Interviewer: The binder covers a largely helical surface of a CBS domain-containing protein from Archaeoglobi, where hydrophobic patches lie among charged side chains.

The target is: MRVEEIMNKRVEFVGPDITVLEVIEKIVNKRIRVVVVRFKEGEYGVITIRDIVFKCLAKGADPEAMKAHEIASKPIIAVEKGTSLKDLISIMERSKISNVFVKEGDKIIGYVSLTEVIAGYLIGRLL

The starting minibinder, with two helices facing it, is: DKIKKIIKKKKKKKKRGRLYLYLILMELREDDQLGYLKNIIDEAKKNSPDDEEVDPLSRIIDYIMKEEKKDRKELKEILKKVKEEIEKNK

Co-folded model of the target and the binder:
């Protein structure tokens, strides 16, 4: 079973200069948990809900005055679309992460959380 | 004119409070789902103890749960402040 077969294809991209408030609105309105910040071709960062809460809200900063690039984490962690589920689990354990992106060349094409991994594991047991 | 500005500021603050509440609740609910995923993997370990993937999955979940427990208190404190602000503006 390959990562591209279980991934979430809904990846939201934003520019580095939009406000943190605009990122919050995208997360809430689109019911997503993460956005990808595109700095330039092939250069990406990520903003999670935790990044917003701890890098902006908890510090009392104004999300209208703060830009996406100020709270983005770089580099993003991504695997190739053909990566096996077994290899993905190994990567996640070794890197101590619960979420990874899926790439095809330099393009981000999807996202995998621990929920997708465990669902894929359970389906793989049945086969 | 002054009243108009006060009403506009109050509406903007109320909208922000709702957004912050949603974000924090989403993050707190993900922590609760980690417990559910842990139960699934614990059951798989009972039923398939020789499965190579069960122990790595269990270790990933345990590590993430440990890391998030540290932040959970601060998340709840921020949530309390946001809820108080929302009540103040009703």

What kind of evidence do we have?

Designer: Every structure and outcome here is predicted, not measured. Each trial mutates the binder and is compared with the reference, the best design so far.

Interviewer: First comes Leu37Ser/Leu57Arg/Tyr63Leu. Leu37 rests on target Leu114 and Ile118, Leu57 on target Ile89 and Tyr121, and Tyr63 on target Lys96. Is this bad news for binding?

Designer: Yes, predicted binding is far worse, so the start remains the reference. The variant cannot be placed on the target with confidence. Pushing arginine's charge into a hydrophobic patch is a plausible cause, but the three mutations cannot be separated.

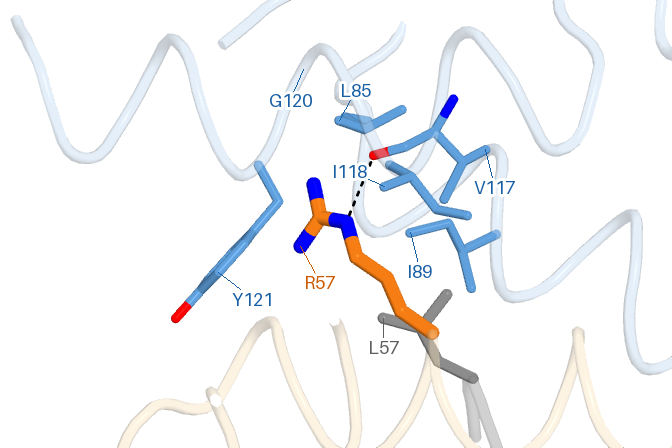
Binder Leu57Arg near target Ile89, Ile118 and Tyr121, with the old side chain gray, the new one orange and target residues blue. The close-ups each come from a single predicted structure, whose polar contacts are dashed; some don't hold up in repeat predictions, and the text doesn't count them.

Interviewer: Pro56, in the second helix, only grazes target Ile89 and Glu93. Would swapping the reference for Pro56Lys improve our hit?

Designer: Yes, a predicted improvement, and it becomes the reference. Lysine lies against both residues and hydrogen-bonds to target Ser90. Its long, polar-tipped chain probably suits this mixed surface, and removing proline may also steady the helix.

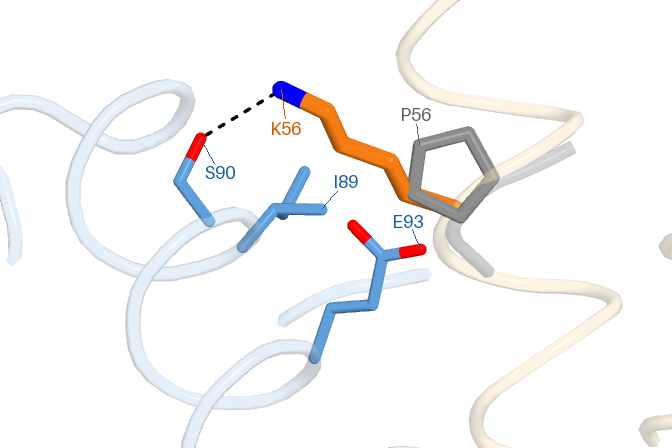
Binder Pro56Lys beside target Ile89, Ser90 and Glu93.

Interviewer: Glu27 forms salt bridges with target Arg33 and Arg50, while Leu37 now touches target Thr115 and Ile118. I claim Glu27Ala/Leu37Val binds better. Agree or disagree?

Designer: Disagree; the prediction is about equal, and the reference stays. Alanine gives up both bridges, and valine keeps only Ile118. Binder Leu23 and Met26 gain packing, which may compensate.

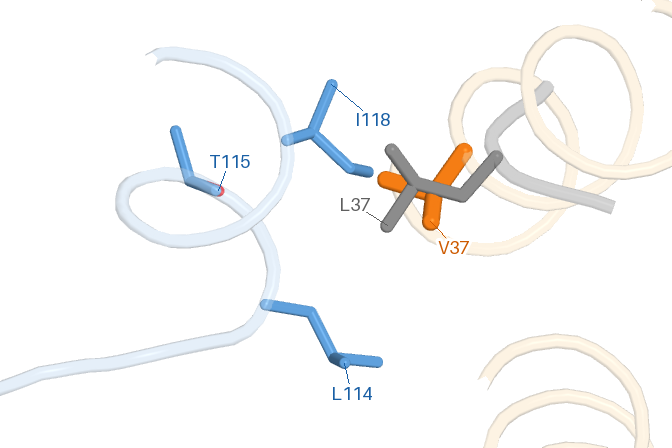
Binder Leu37Val near target Leu114, Thr115 and Ile118.

Interviewer: Tyr20 sits on target Leu57 and Pro63, Glu30 pairs with target Arg33, and Ile61 brushes target Leu114 and Ile118. What is the expected effect of Tyr20Leu/Glu30Trp/Ile61Val?

Designer: Essentially none, so we keep the reference. Leucine retains target Leu57, tryptophan lies against Arg33 without a salt bridge, and valine stays marginal. The remaining packing seems to suffice.

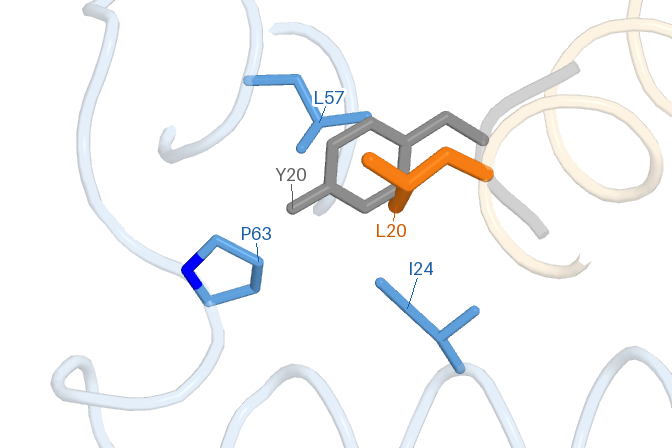
Binder Tyr20Leu near target Ile24, Leu57 and Pro63.

Interviewer: Val54 scarcely reaches target Tyr121 and Arg125, Ile60 contacts target Met92, Glu93 and Leu114, and Glu68 pairs with target Arg50. Is Val54Ala/Ile60Leu/Glu68Asn bad news?

Designer: No, the prediction is good news, and all three carry forward. Leu60 adds target Lys96, while Asn68 touches Arg50 without a charge pair. Target Tyr121 gains contact with binder Ala54, Ile41 and Ala44. The smaller alanine may let the helices close around that ring, though no mutation earns sole credit.

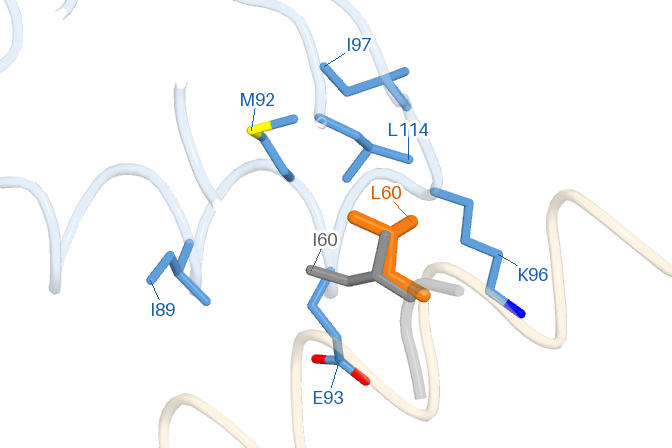
Binder Ile60Leu among target Met92, Glu93, Lys96 and Leu114.

Interviewer: Ala44 touches target Tyr121, Asp71 pairs with target Arg50 and lies on Phe54, and Lys83 has no lasting contact. Would switching to Ala44Val/Asp71Gln/Lys83Gln improve things?

Designer: No, it is predicted to be a lateral change, and we drop it. Val44 also reaches target Arg125, Gln71 hydrogen-bonds to Arg50 and keeps Phe54, and Gln83 stays clear. Small gains and losses probably cancel.

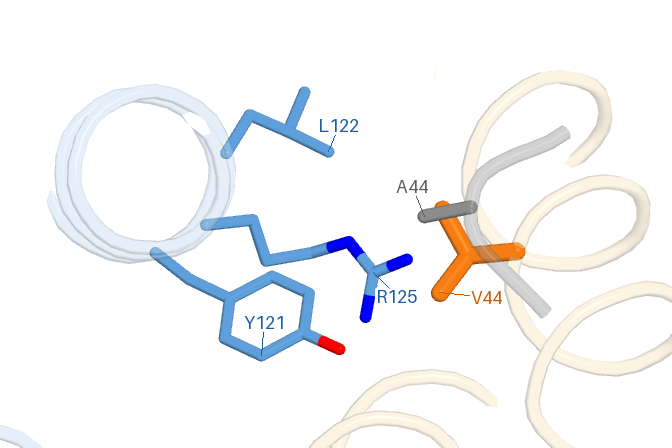
Binder Ala44Val near target Tyr121, Leu122 and Arg125.

Interviewer: Leu34 skims target Leu114, Glu53 lies along target Lys86, Ile89 and Tyr121, and Asp71 still meets target Arg50 and Phe54. My claim is that Leu34Trp/Glu53Asp/Asp71Arg binds better. Agreed?

Designer: No, it is modelled as about equal, leaving the reference unchanged. Trp34 settles on Leu114, and Asp53 forms a salt bridge with Lys86. Arg71 keeps Phe54 but brings positive charge near Arg50, which may offset those gains.

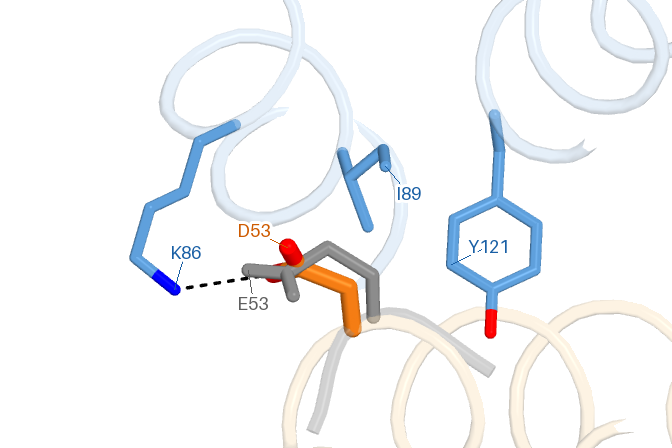
Binder Glu53Asp beside target Lys86, Ile89 and Tyr121.

Interviewer: Leu19 covers target Ile24 and Val28, Ile41 target Ile118 and Tyr121, and Leu75 target Val53 and Phe54. What should we expect from Leu19Val/Ile41Gln/Leu75Phe?

Designer: Diminished binding is expected, so the reference holds. Val19 hardly reaches its partners, and Gln41 loses Ile118, although Phe75 adds target Arg50. Shortening one hydrophobic side chain and making another polar probably leaves both patches less well covered.

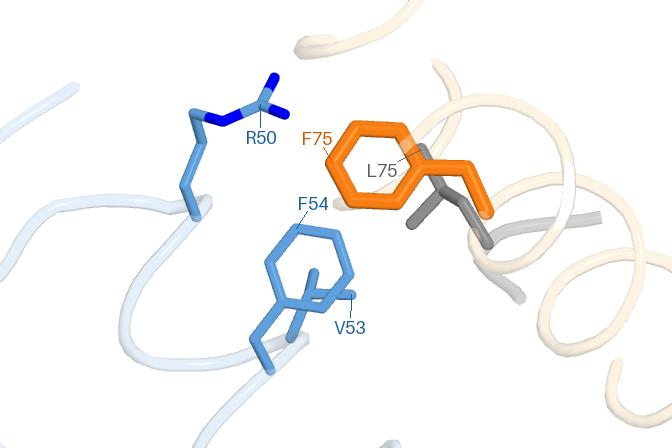
Binder Leu75Phe near target Arg50, Val53 and Phe54.

Interviewer: Met26 touches target Ile49 and has a backbone hydrogen bond with Arg33. Ser48, in the loop, grazes target Arg125, and Asn68 rests on target Arg50. Is Met26Glu/Ser48Ile/Asn68Ser bad news?

Designer: Neither good nor bad in the prediction, and it is not kept. Glu26 pairs with Arg33 but leaves Ile49, Ile48 leans on Arg125, and Ser68 loses contact. It looks like an even exchange.

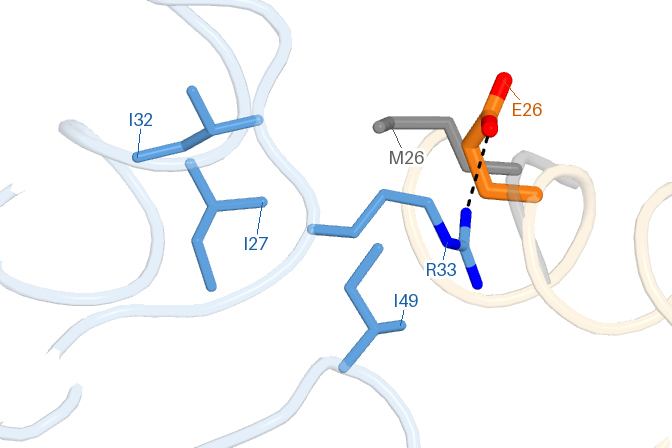
Binder Met26Glu near target Ile27, Arg33 and Ile49.

Interviewer: Leu19 lies on target Ile24 and Val28, and Gln33 just brushes target Thr115. Would Leu19Phe/Gln33Phe improve on the reference?

Designer: No, the models make it a sideways move, so the reference stands. Phe19 adds target Glu25 and Phe33 sits on Thr115, while binder Met26 loses its backbone hydrogen bond. More contact evidently need not mean a better fit.

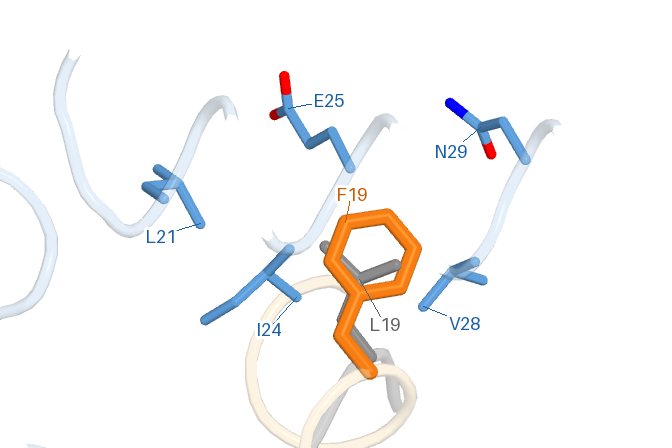
Binder Leu19Phe beside target Ile24, Glu25 and Val28.

Interviewer: Met26 and Glu27 both touch target Ile49 and bond to Arg33, and Glu27 also bridges to Arg50. Suppose I say Met26Leu/Glu27Phe binds better?

Designer: I disagree; it is predicted to bind worse and is discarded. Both new residues touch Ile49, and Phe27 touches Arg50, but the polar bonds vanish, as does binder Asp31's bridge to Arg50. The Glu27Ala variant tolerates losing that glutamate, so the trouble may be a bulky ring beside the arginines, or the combined losses.

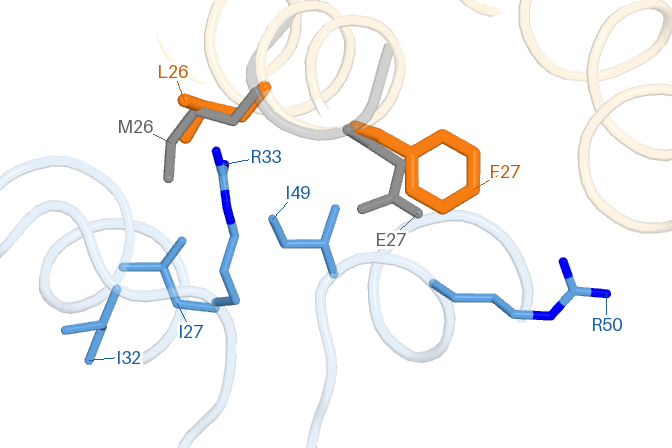
Binder Glu27Phe and Met26Leu near target Arg33, Ile49 and Arg50.

Interviewer: Lys12 pairs with target Glu64, Lys56 meets target Ile89, Ser90 and Glu93, and Asn68 touches target Arg50. What is expected of Lys12Tyr/Lys56Tyr/Asn68Met?

Designer: Weaker predicted binding, so nothing carries forward. Tyr12 trades the salt bridge for a hydrogen bond, Tyr56 packs but loses the bond to Ser90, and Met68 has no stable contact. Ser68 is also detached in a neutral variant, which points tentatively to removing two lysines near target glutamates.

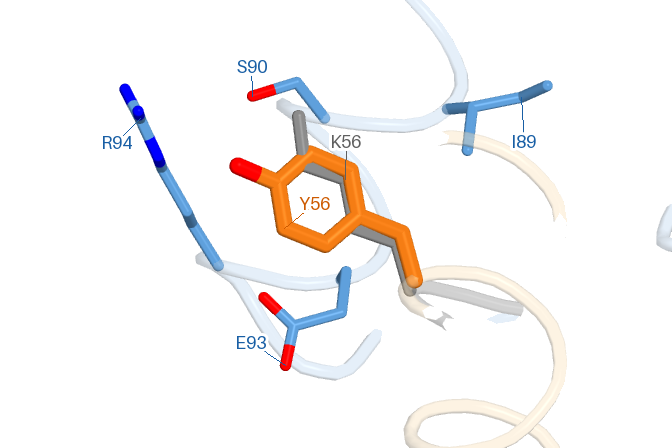
Binder Lys56Tyr beside target Ile89, Ser90 and Glu93.

Interviewer: Leu19 contacts target Ile24 and Val28, the binder's own Ile24 skims target Val53, and Asp71 meets target Arg50 and Phe54. Is Leu19Met/Ile24Val/Asp71Lys bad news?

Designer: No, it is predicted good news and becomes the reference. Met19 adds target Glu25, Val24 lightly touches target Val53 and Leu57, and Lys71 keeps Phe54 without the salt bridge. Flexible methionine may fit better than short valine or rigid phenylalanine. Still, binder Met26 and Glu27 lose contacts, so the contacts do not fully explain the gain.

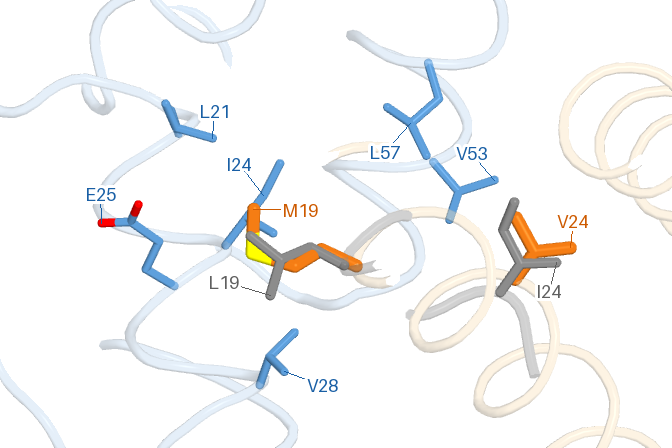
Binder Leu19Met and Ile24Val near target Ile24, Glu25, Val28, Val53 and Leu57.

Interviewer: Arg16 bridges to target Asp62 and Glu64 and touches Pro63, while Ile78 rests on target Phe54 and Ala58. Would adopting Arg16Ile/Ile78Leu improve our hit?

Designer: Yes, the prediction improves, and this is the new reference. Ile16 gives up both bridges but packs against target Leu21 and Pro63, and Leu78 keeps the same partners. Covering hydrophobic surface may be worth more than charge pairs that compete with water, though Leu78 could contribute too.

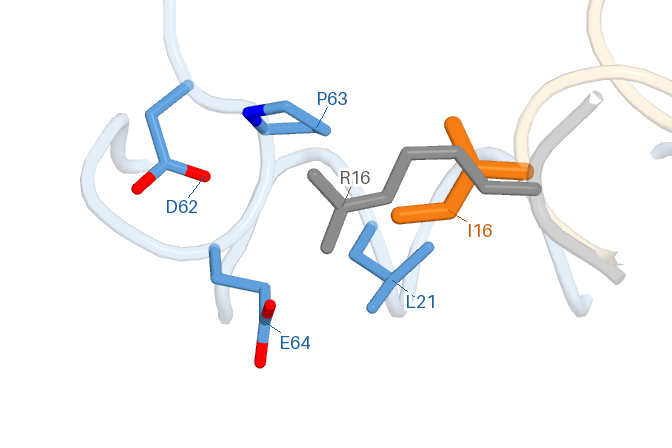
Binder Arg16Ile near target Leu21, Asp62, Pro63 and Glu64.

Interviewer: Lys12 pairs with target Glu64, Leu37 touches target Leu114 and Ile118, and Lys81 has no regular partner. Lys12Arg/Leu37Asn/Lys81Arg binds better: agree or disagree?

Designer: Disagree; it is computed to be about equal, and the reference remains. Arg12 preserves the bridge, Asn37 keeps only Ile118, and Arg81 grazes target Ala58. Position 37 apparently tolerates polarity, which casts more suspicion on Leu57Arg in the first trial.

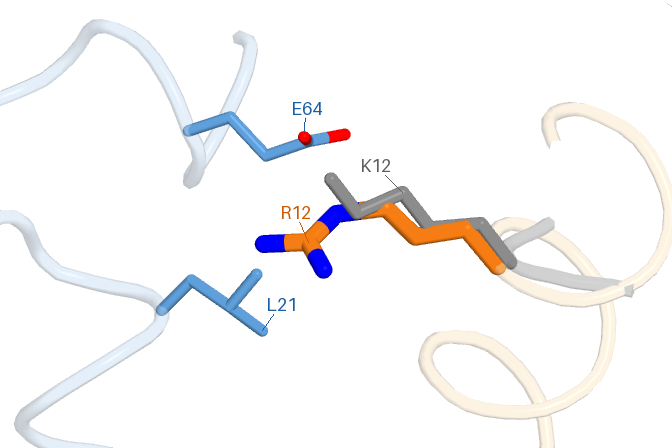
Binder Lys12Arg near target Leu21 and Glu64.

Interviewer: Met26 now only brushes target Arg33 and Ile49, Ser48 grazes target Arg125, and Lys81 is free. What is the expected effect of Met26Glu/Ser48Asp/Lys81Arg?

Designer: No real effect is expected, so the reference is retained. Glu26 again pairs with Arg33, Asp48 stays marginal, and Arg81 finds no steady partner. An extra bridge here seems to add little.

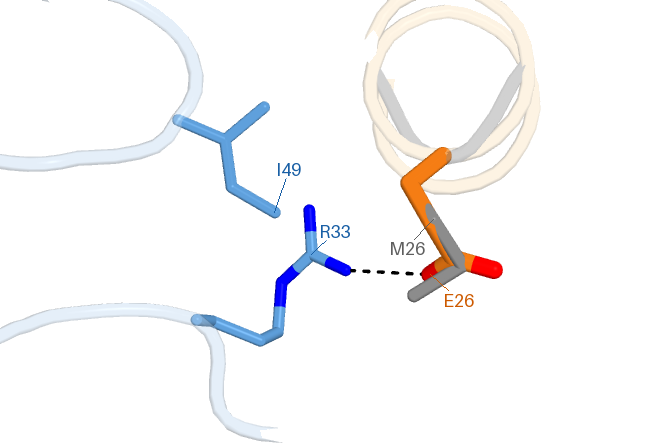
Binder Met26Glu beside target Arg33 and Ile49.

Interviewer: Which design is best overall?

Designer: The one combining Pro56Lys, Val54Ala/Ile60Leu/Glu68Asn, Leu19Met/Ile24Val/Asp71Lys and Arg16Ile/Ile78Leu. It is predicted to bind far better than the start, with a confidently modelled interface.

Its sequence is: DKIKKIIKKKKKKKKIGRMYLYLVLMELREDDQLGYLKNIIDEAKKNSPDDEEADKLSRLIDYIMKENKKKRKELKELLKKVKEEIEKNK

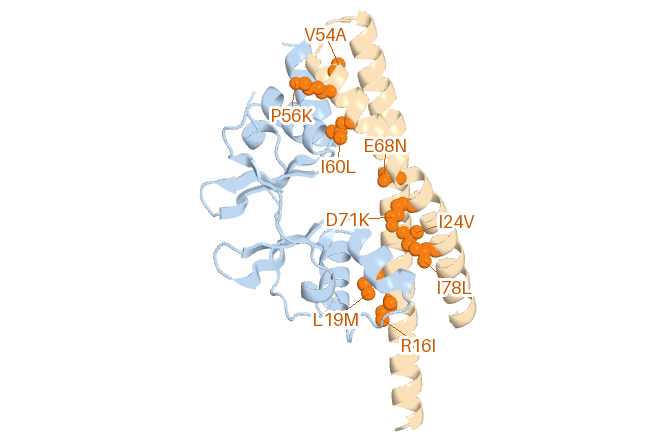
The whole final complex, with the target pale blue, the binder pale orange and side chains that differ from the start as orange spheres.

Interviewer: What does this target want from a binder?

Designer: The predictions favor hydrophobic coverage of two regions. In one, binder Ile16, Met19, Tyr20 and Leu23 cover target Leu21, Ile24, Val28, Ile49 and Leu57, with binder Leu75 and Leu78 on nearby Phe54. In the other, binder Ile41, Leu57 and Leu60 cover target Ile89, Met92, Ile118 and Tyr121, with small alanines at binder positions 44 and 54 against that tyrosine.

They also favor lysine at binder position 56, reaching target Ser90, and the only mutation tested alone. A positive residue at binder position 12 suits target Glu64. Salt bridges to target Arg33 and Arg50 seem individually dispensable.

The predictions argue against charge at binder position 57, a short side chain at 19, polarity at 41, and aromatic rings at 12, 27 or 56. Each of these comes bundled with other mutations, so each warning remains an inference.